# Side-chain replacements in a nanobody against a Pseudomonas acyl carrier protein

The target is a putative acyl carrier protein from Pseudomonas.

Target sequence: MNASVAQTCIESKVIALLSGYFPTSQGKIGRCSRLVEDLNVDSVDVVEIIIMLDEAFNVDLPPYQVEAWNSVSDIIHSVAAARGA

Starting nanobody, numbered sequentially along the chain: QVQLVESGGGLVQVGGSLRLSCVVSGSVSDSYSIGWYRQAPGKRREMVADILRRGRLLYAGSVKGRFTISRDNAKKTSYLQMNNVKPEDTGVYYCRLFDKRRYWGQGTQVTVSS

All structures and changes in binding described here are computed, not measured.

## Round 1: D50R

For binding to the target, D50R is predicted to be detrimental. The replacement reverses a charge in the binder's CDR2, exchanging short, acidic Asp50 for a long, basic arginine. Neither the starting nanobody nor this variant has a reliable modelled position on the target, so contacts cannot explain the difference. The starting design remains the current lead.

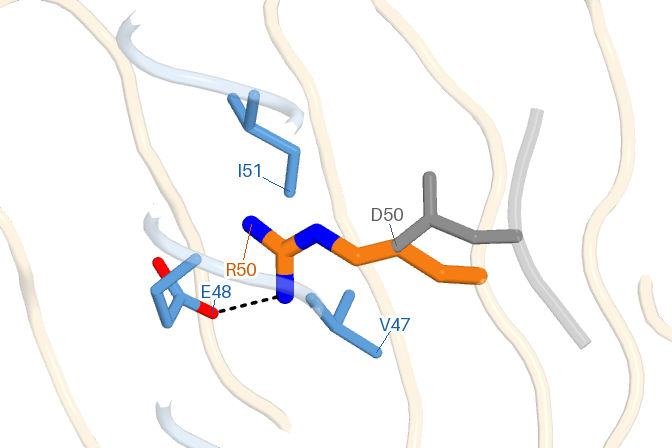
D50R near target Val47, Glu48 and Ile51, with the old side chain in gray, the new one in orange and target residues in blue. The close-ups each come from a single predicted structure, whose polar contacts are dashed; the text follows the consensus of the predictions, so the two can differ.

## Round 2: R102V

The predicted call on R102V is that it reduces binding. In the binder's CDR3, flexible, positively charged Arg102 becomes a small, branched hydrocarbon that cannot form salt bridges. The docking is still too uncertain to say whether any is lost, and the replacement is dropped.

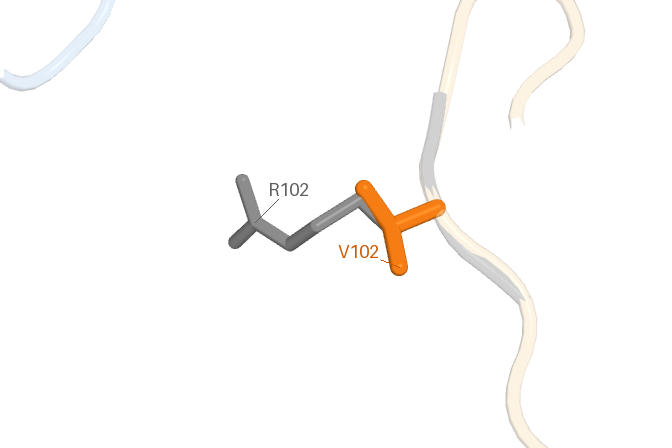
R102V, with the old binder laid onto the new pose and no target residue close enough to draw.

## Round 3: R102N

Variant R102N is predicted to be affinity-lowering. Unlike valine, asparagine keeps binder position 102 polar, but it too gives up arginine's charge and reach. Both setbacks would fit a role for those properties, although no dependable contacts support that inference. Arg102 stays.

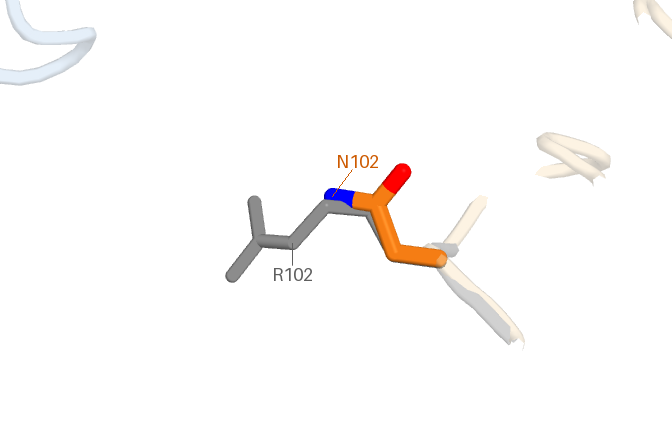
R102N, with the old binder overlaid on the new pose and no target residue within drawing range.

## Round 4: L52A, R54L, R102Y

The variant carrying L52A, R54L and R102Y is expected to engage the target less strongly than the current lead. It trims the binder's Leu52 and makes Arg54 hydrophobic, both in CDR2, while placing an aromatic ring in CDR3. With the binding geometry unresolved, the loss cannot be traced to any one replacement, and none is kept.

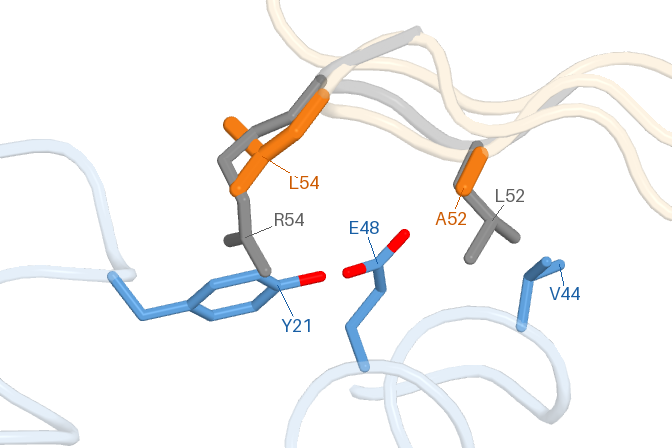
R54L and L52A with target Tyr21, Val44 and Glu48, the old binder laid onto the new pose.

## Round 5: L52Y, R56D, F98Y

Together, L52Y, R56D and F98Y are predicted to be detrimental to binding. The binder's CDR2 gains a bulky ring at 52 and a reversed charge at 56, and Phe98 in CDR3 gains a hydroxyl group. The model again offers no trustworthy interface. The set is discarded, though a verdict on a combination says little about each member.

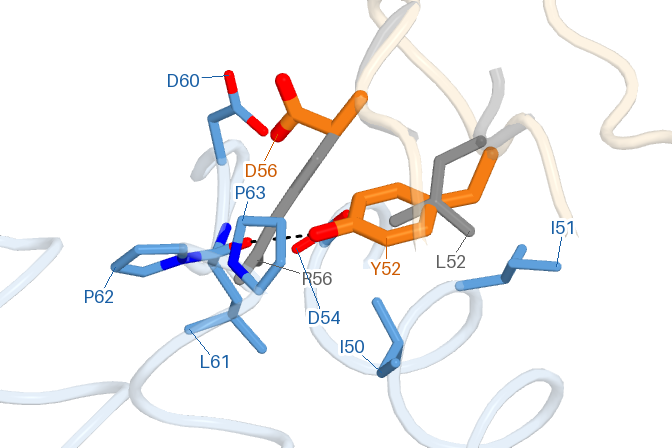
L52Y and R56D with target residues including Ile50, Asp54, Asp60 and Pro63, the old binder overlaid on the new pose.

## Round 6: L52A, F98M

For L52A with F98M, the prediction is reduced binding. Alanine removes most of the binder's Leu52 side chain, and methionine swaps the rigid ring of Phe98 for a flexible chain. Either could affect hydrophobic packing, but the complex is too poorly defined to tell. The current lead is unchanged.

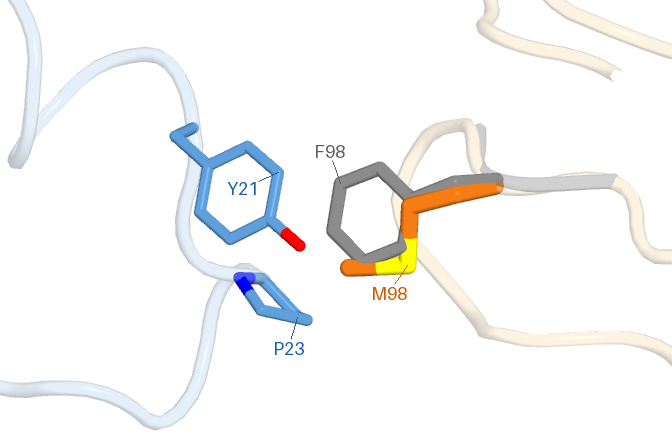
F98M with target Tyr21 and Pro23, the old binder laid onto the new pose.

## Round 7: L52E, R56H, R96I

The combination of L52E, R56H and R96I is classed as affinity-lowering in the prediction. It adds an acid to the binder's CDR2 and removes arginines from CDR2 and CDR3, making the nanobody less positive. Without a credible docking, any explanation based on charge is only a guess. These replacements are set aside.

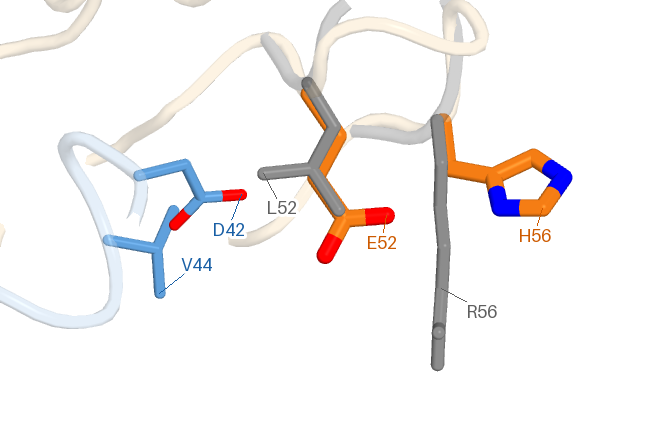
R56H and L52E with target Asp42 and Val44, the old binder superimposed on the new pose.

## Round 8: R96Q

The R96Q variant is predicted to engage the target less strongly than the current lead. Glutamine preserves some of the length and hydrogen-bonding ability of the binder's Arg96, at the start of CDR3, but not its charge. No reliable contacts account for the result, and the arginine is retained.

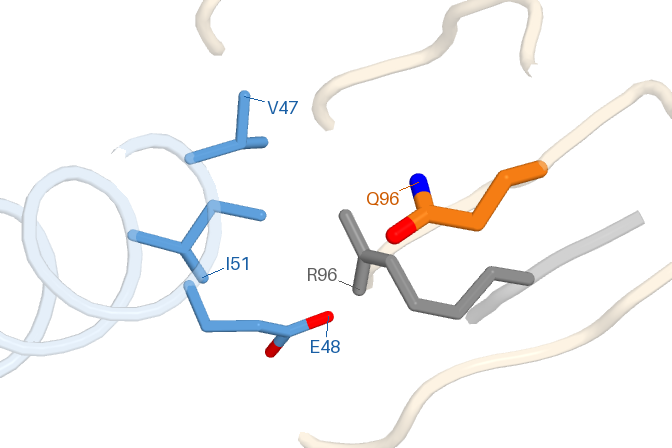
R96Q with target Val47, Glu48 and Ile51.

## Round 9: R96V, F98V, R102L

For target binding, the set R96V, F98V and R102L is computed to be detrimental. Aliphatic side chains take the place of two charges and a ring in the binder's CDR3. This greasier loop does not settle the nanobody onto a definite site, so the cause is unclear and the set is dropped.

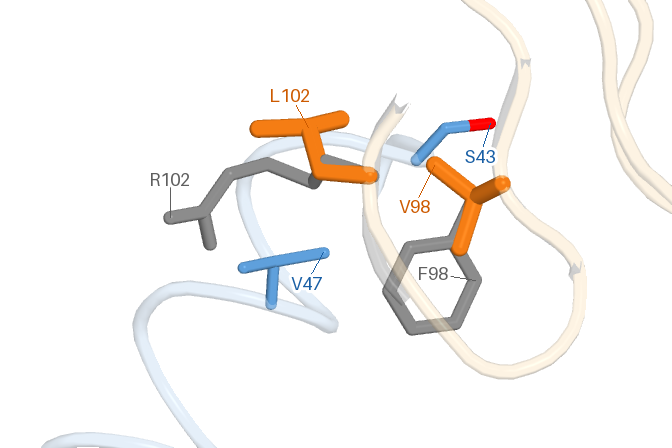
F98V and R102L with target Ser43 and Val47, the old binder laid onto the new pose.

## Round 10: R54S

The predicted call on R54S is weaker binding. Serine leaves only a short, neutral hydroxyl side chain at this CDR2 position of the binder. Its partners, like those of the original arginine, cannot be assigned with confidence. The current lead stands.

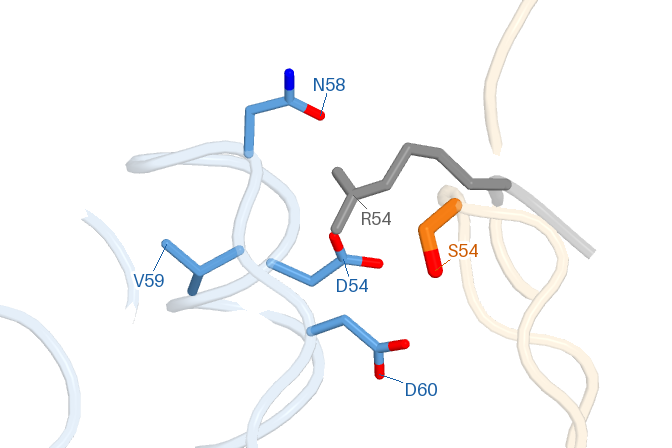
R54S with target Asp54, Asn58, Val59 and Asp60.

## Round 11: D30S, R54N, K100R

The variant with D30S, R54N and K100R is predicted to lower affinity. The binder loses an acid in CDR1 and a base in CDR2, and trades one base for another in CDR3. Net charge is preserved, but the placement on the target stays uncertain and the effects cannot be separated. None is carried forward.

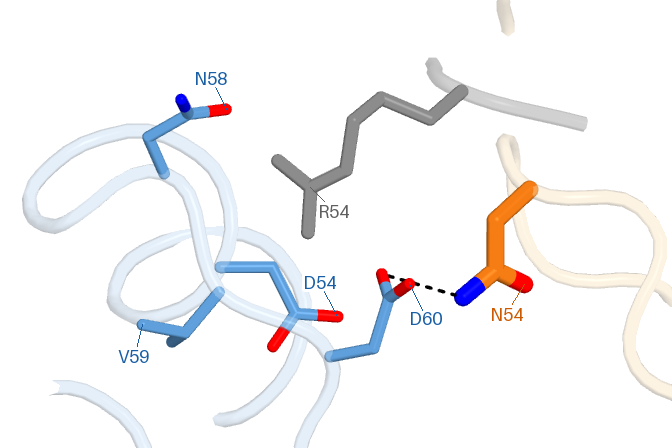
R54N with target Asp54, Asn58, Val59 and Asp60.

## Round 12: R54Y

The R54Y variant is expected to hold the target less tightly than the current lead. Tyrosine gives binder position 54 a broad ring and a polar tip, yet fares worse than arginine, as serine did. There is no dependable interface to show why, and the starting design keeps its place.

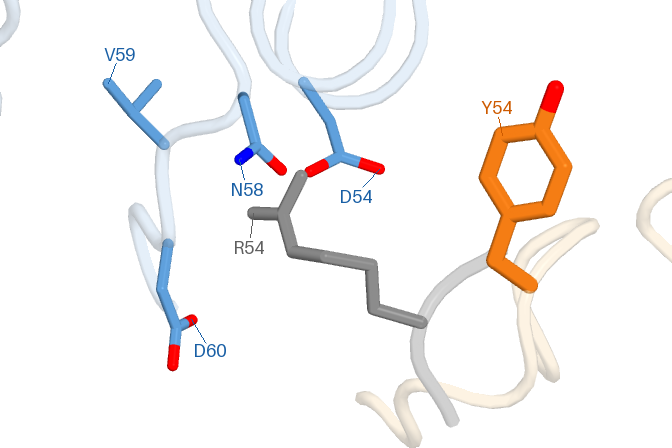
R54Y with target Asp54, Asn58, Val59 and Asp60.

## Round 13: L57F, F98Y

For binding to the target, L57F with F98Y is predicted to be highly beneficial. This variant becomes the current lead, and the nanobody now has a well-defined modelled position.

In the binder's CDR3, Tyr98 rests against Ile51 and Glu55 on a target helix and hydrogen-bonds to Glu55. Tyrosine suits such a mixed patch, offering a ring to the hydrophobic neighbor and a hydroxyl, which phenylalanine lacks, to the acid. In CDR2, Phe57 only grazes target Pro63.

The contacts suggest that Tyr98 matters more, but neither replacement is tested alone. F98Y also belongs to the losing combination of round 5, so any benefit appears to depend on what accompanies it.

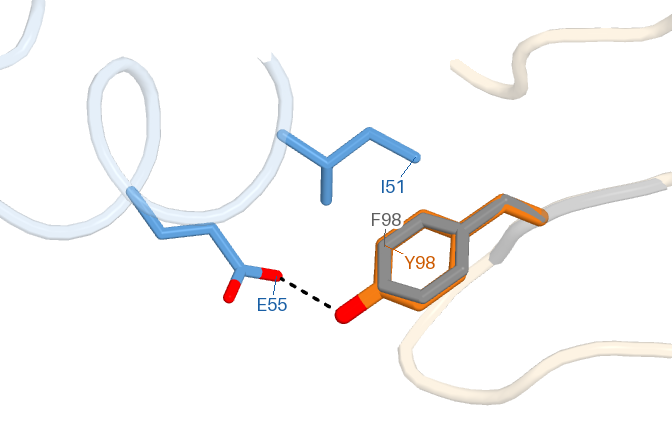
F98Y with target Ile51 and Glu55, the old binder laid onto the new pose.

## Round 14: S33E

The prediction for S33E is that it enhances binding. The binder's Ser33, in CDR1, only brushes target Ile51, whereas Glu33 lies against it. An acid is an unexpected partner for isoleucine, but glutamate has a hydrocarbon stem, and the gain probably comes from that extra reach. S33E joins the current lead.

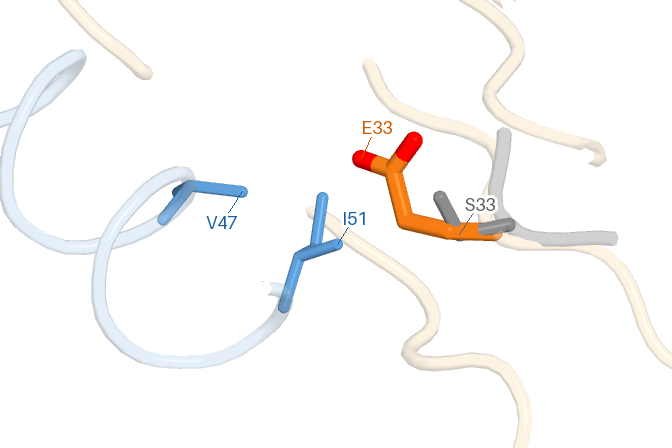
S33E with target Val47 and Ile51.

## Round 15: R54W, R56D, R96G

The variant combining R54W, R56D and R96G is predicted to be affinity-enhancing, and all three replacements are carried forward.

Before the change, the binder's Arg54 lies along target Asp54, Val59 and Asp60, forming a salt bridge to Asp54 and hydrogen bonds to Asn58 and the Val59 backbone. Trp54 gives up those polar links. Its large ring still meets both aspartates and also reaches the target's hydrophobic Ile50 and Leu61.

The binder's Arg56 spans target Asp60, Pro62 and Pro63 and forms a salt bridge with Asp60, while the shorter Asp56 keeps only the Pro63 contact. Binder Arg96 pairs with target Glu48, but Gly96 has no lasting partner.

Other binder residues adjust. Arg53 takes over the salt bridge to target Asp60, and framework Arg45 comes to rest on target Val44. Leu52 loses its contact with target Ile50, and Arg102 no longer lies snugly against target Glu48.

New packing and a substitute salt bridge may outweigh the lost ion pairs, but no single replacement can be credited. Earlier changes at these positions, including R56D itself, appear in losing variants of the starting design, so context probably matters.

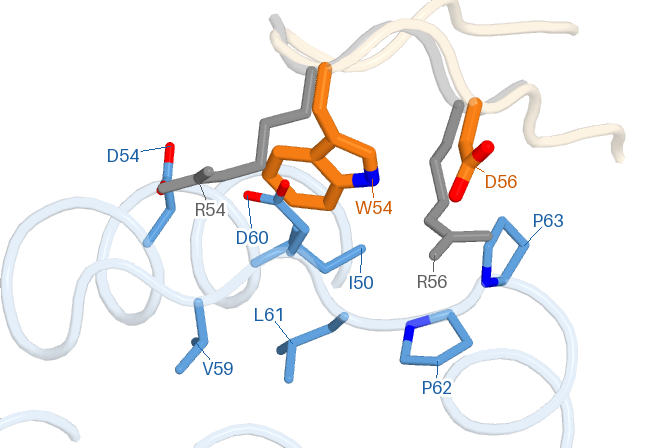
R54W and R56D with target Ile50, Asp54 and the stretch from Val59 to Pro63.

## Round 16: D50F

The D50F variant is predicted to engage the target less strongly than the current lead. The binder's Asp50 makes only glancing contact with target Val47, and Phe50 sits firmly against it, an apparently good hydrophobic match. Binder Leu52 also regains target Ile50.

However, binder Trp54 loses Ile50, and binder Glu33 leaves target Ile51 and ends up near the like charge of target Asp54. The ring seems to win its contact by displacing its neighbors. Arginine also fares worse at this position in round 1, which would fit limited room for large side chains. Asp50 stays.

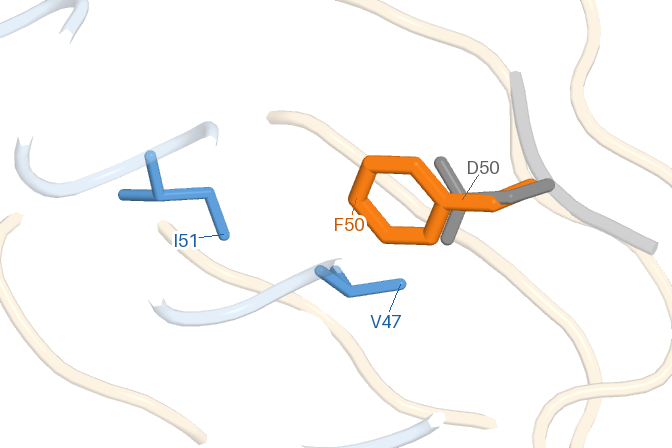
D50F with target Val47 and Ile51.

## Round 17: W54N

For binding to the target, W54N is predicted to be roughly neutral. The binder's Trp54 covers target Ile50, Asp54, Asp60 and Leu61, whereas Asn54 contacts only Asp60, to which it hydrogen-bonds. Binder Leu52 picks up target Ile50, and binder Arg53 loses its salt bridge to Asp60.

These exchanges appear to cancel. The tryptophan is therefore not essential in this setting, which is a reason not to credit it alone for round 15. With no clear gain, the current lead keeps Trp54.

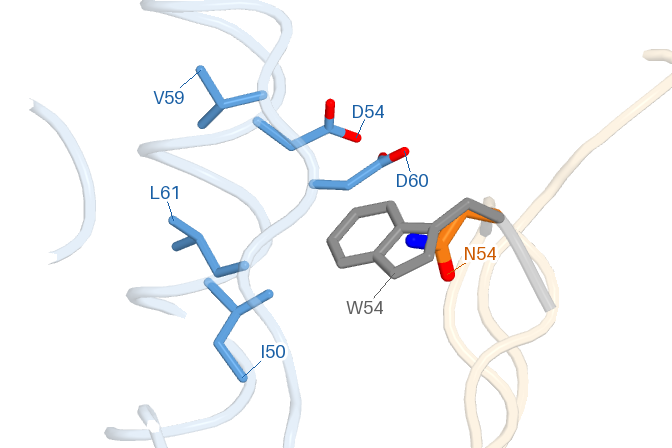
W54N with target Ile50, Asp54, Val59, Asp60 and Leu61.

## The resulting design

The best design overall comes from round 15 and carries S33E, R54W, R56D, L57F, R96G and F98Y. It is predicted to bind far better than the starting nanobody, with a confidently modelled interface.

Final sequence: QVQLVESGGGLVQVGGSLRLSCVVSGSVSDSYEIGWYRQAPGKRREMVADILRWGDFLYAGSVKGRFTISRDNAKKTSYLQMNNVKPEDTGVYYCGLYDKRRYWGQGTQVTVSS

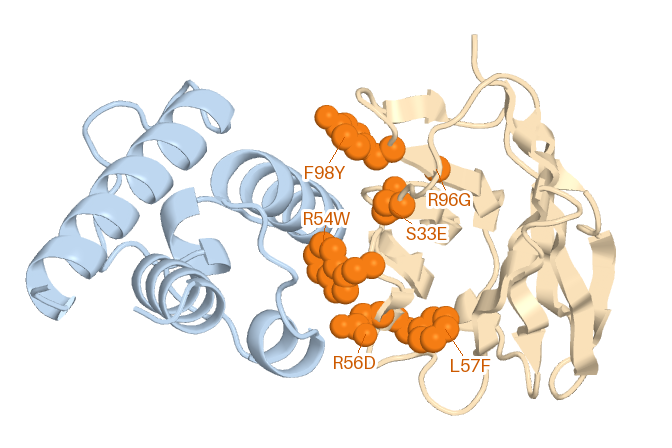
The whole final complex, with the target in pale blue, the binder in pale orange and side chains that differ from the start as orange spheres.

## What this target wants from a binder

The predictions favor covering the hydrophobic face of a target helix, formed by Val44, Val47, Ile50 and Ile51, while pairing with the acids around it. At binder position 98, they favor tyrosine, which meets both Ile51 and Glu55. At 33, they favor glutamate over serine, apparently for its reach to Ile51. Position 54 accepts either a tryptophan spreading over Ile50 and Leu61 or an asparagine bonding to Asp60.

Basic binder residues serve the acidic rim. Arg53 forms salt bridges with target Asp54 and Asp60, Arg102 with Glu48, Lys64 with Glu67, and Arg44 with Asp42, while also hydrogen-bonding to Asn40. The binder's Tyr37 and Arg45 lie on target Val44, and its Met47 meets target Ser43 and Val47, with a backbone hydrogen bond to Ser43. Binder Asp56 and Leu58 rest against target Pro63. Many of these residues belong to the framework and are never varied, so their importance is inferred from the model alone.

The predictions argue against bulky side chains at binder position 50 and, less certainly, against removing Arg102. They also caution against pushing a binder acid toward target Asp54. Positive charge is not favored everywhere, since the best design sheds three arginines. A new contact seems to be worth having only when the neighboring residues can keep theirs or make up the loss.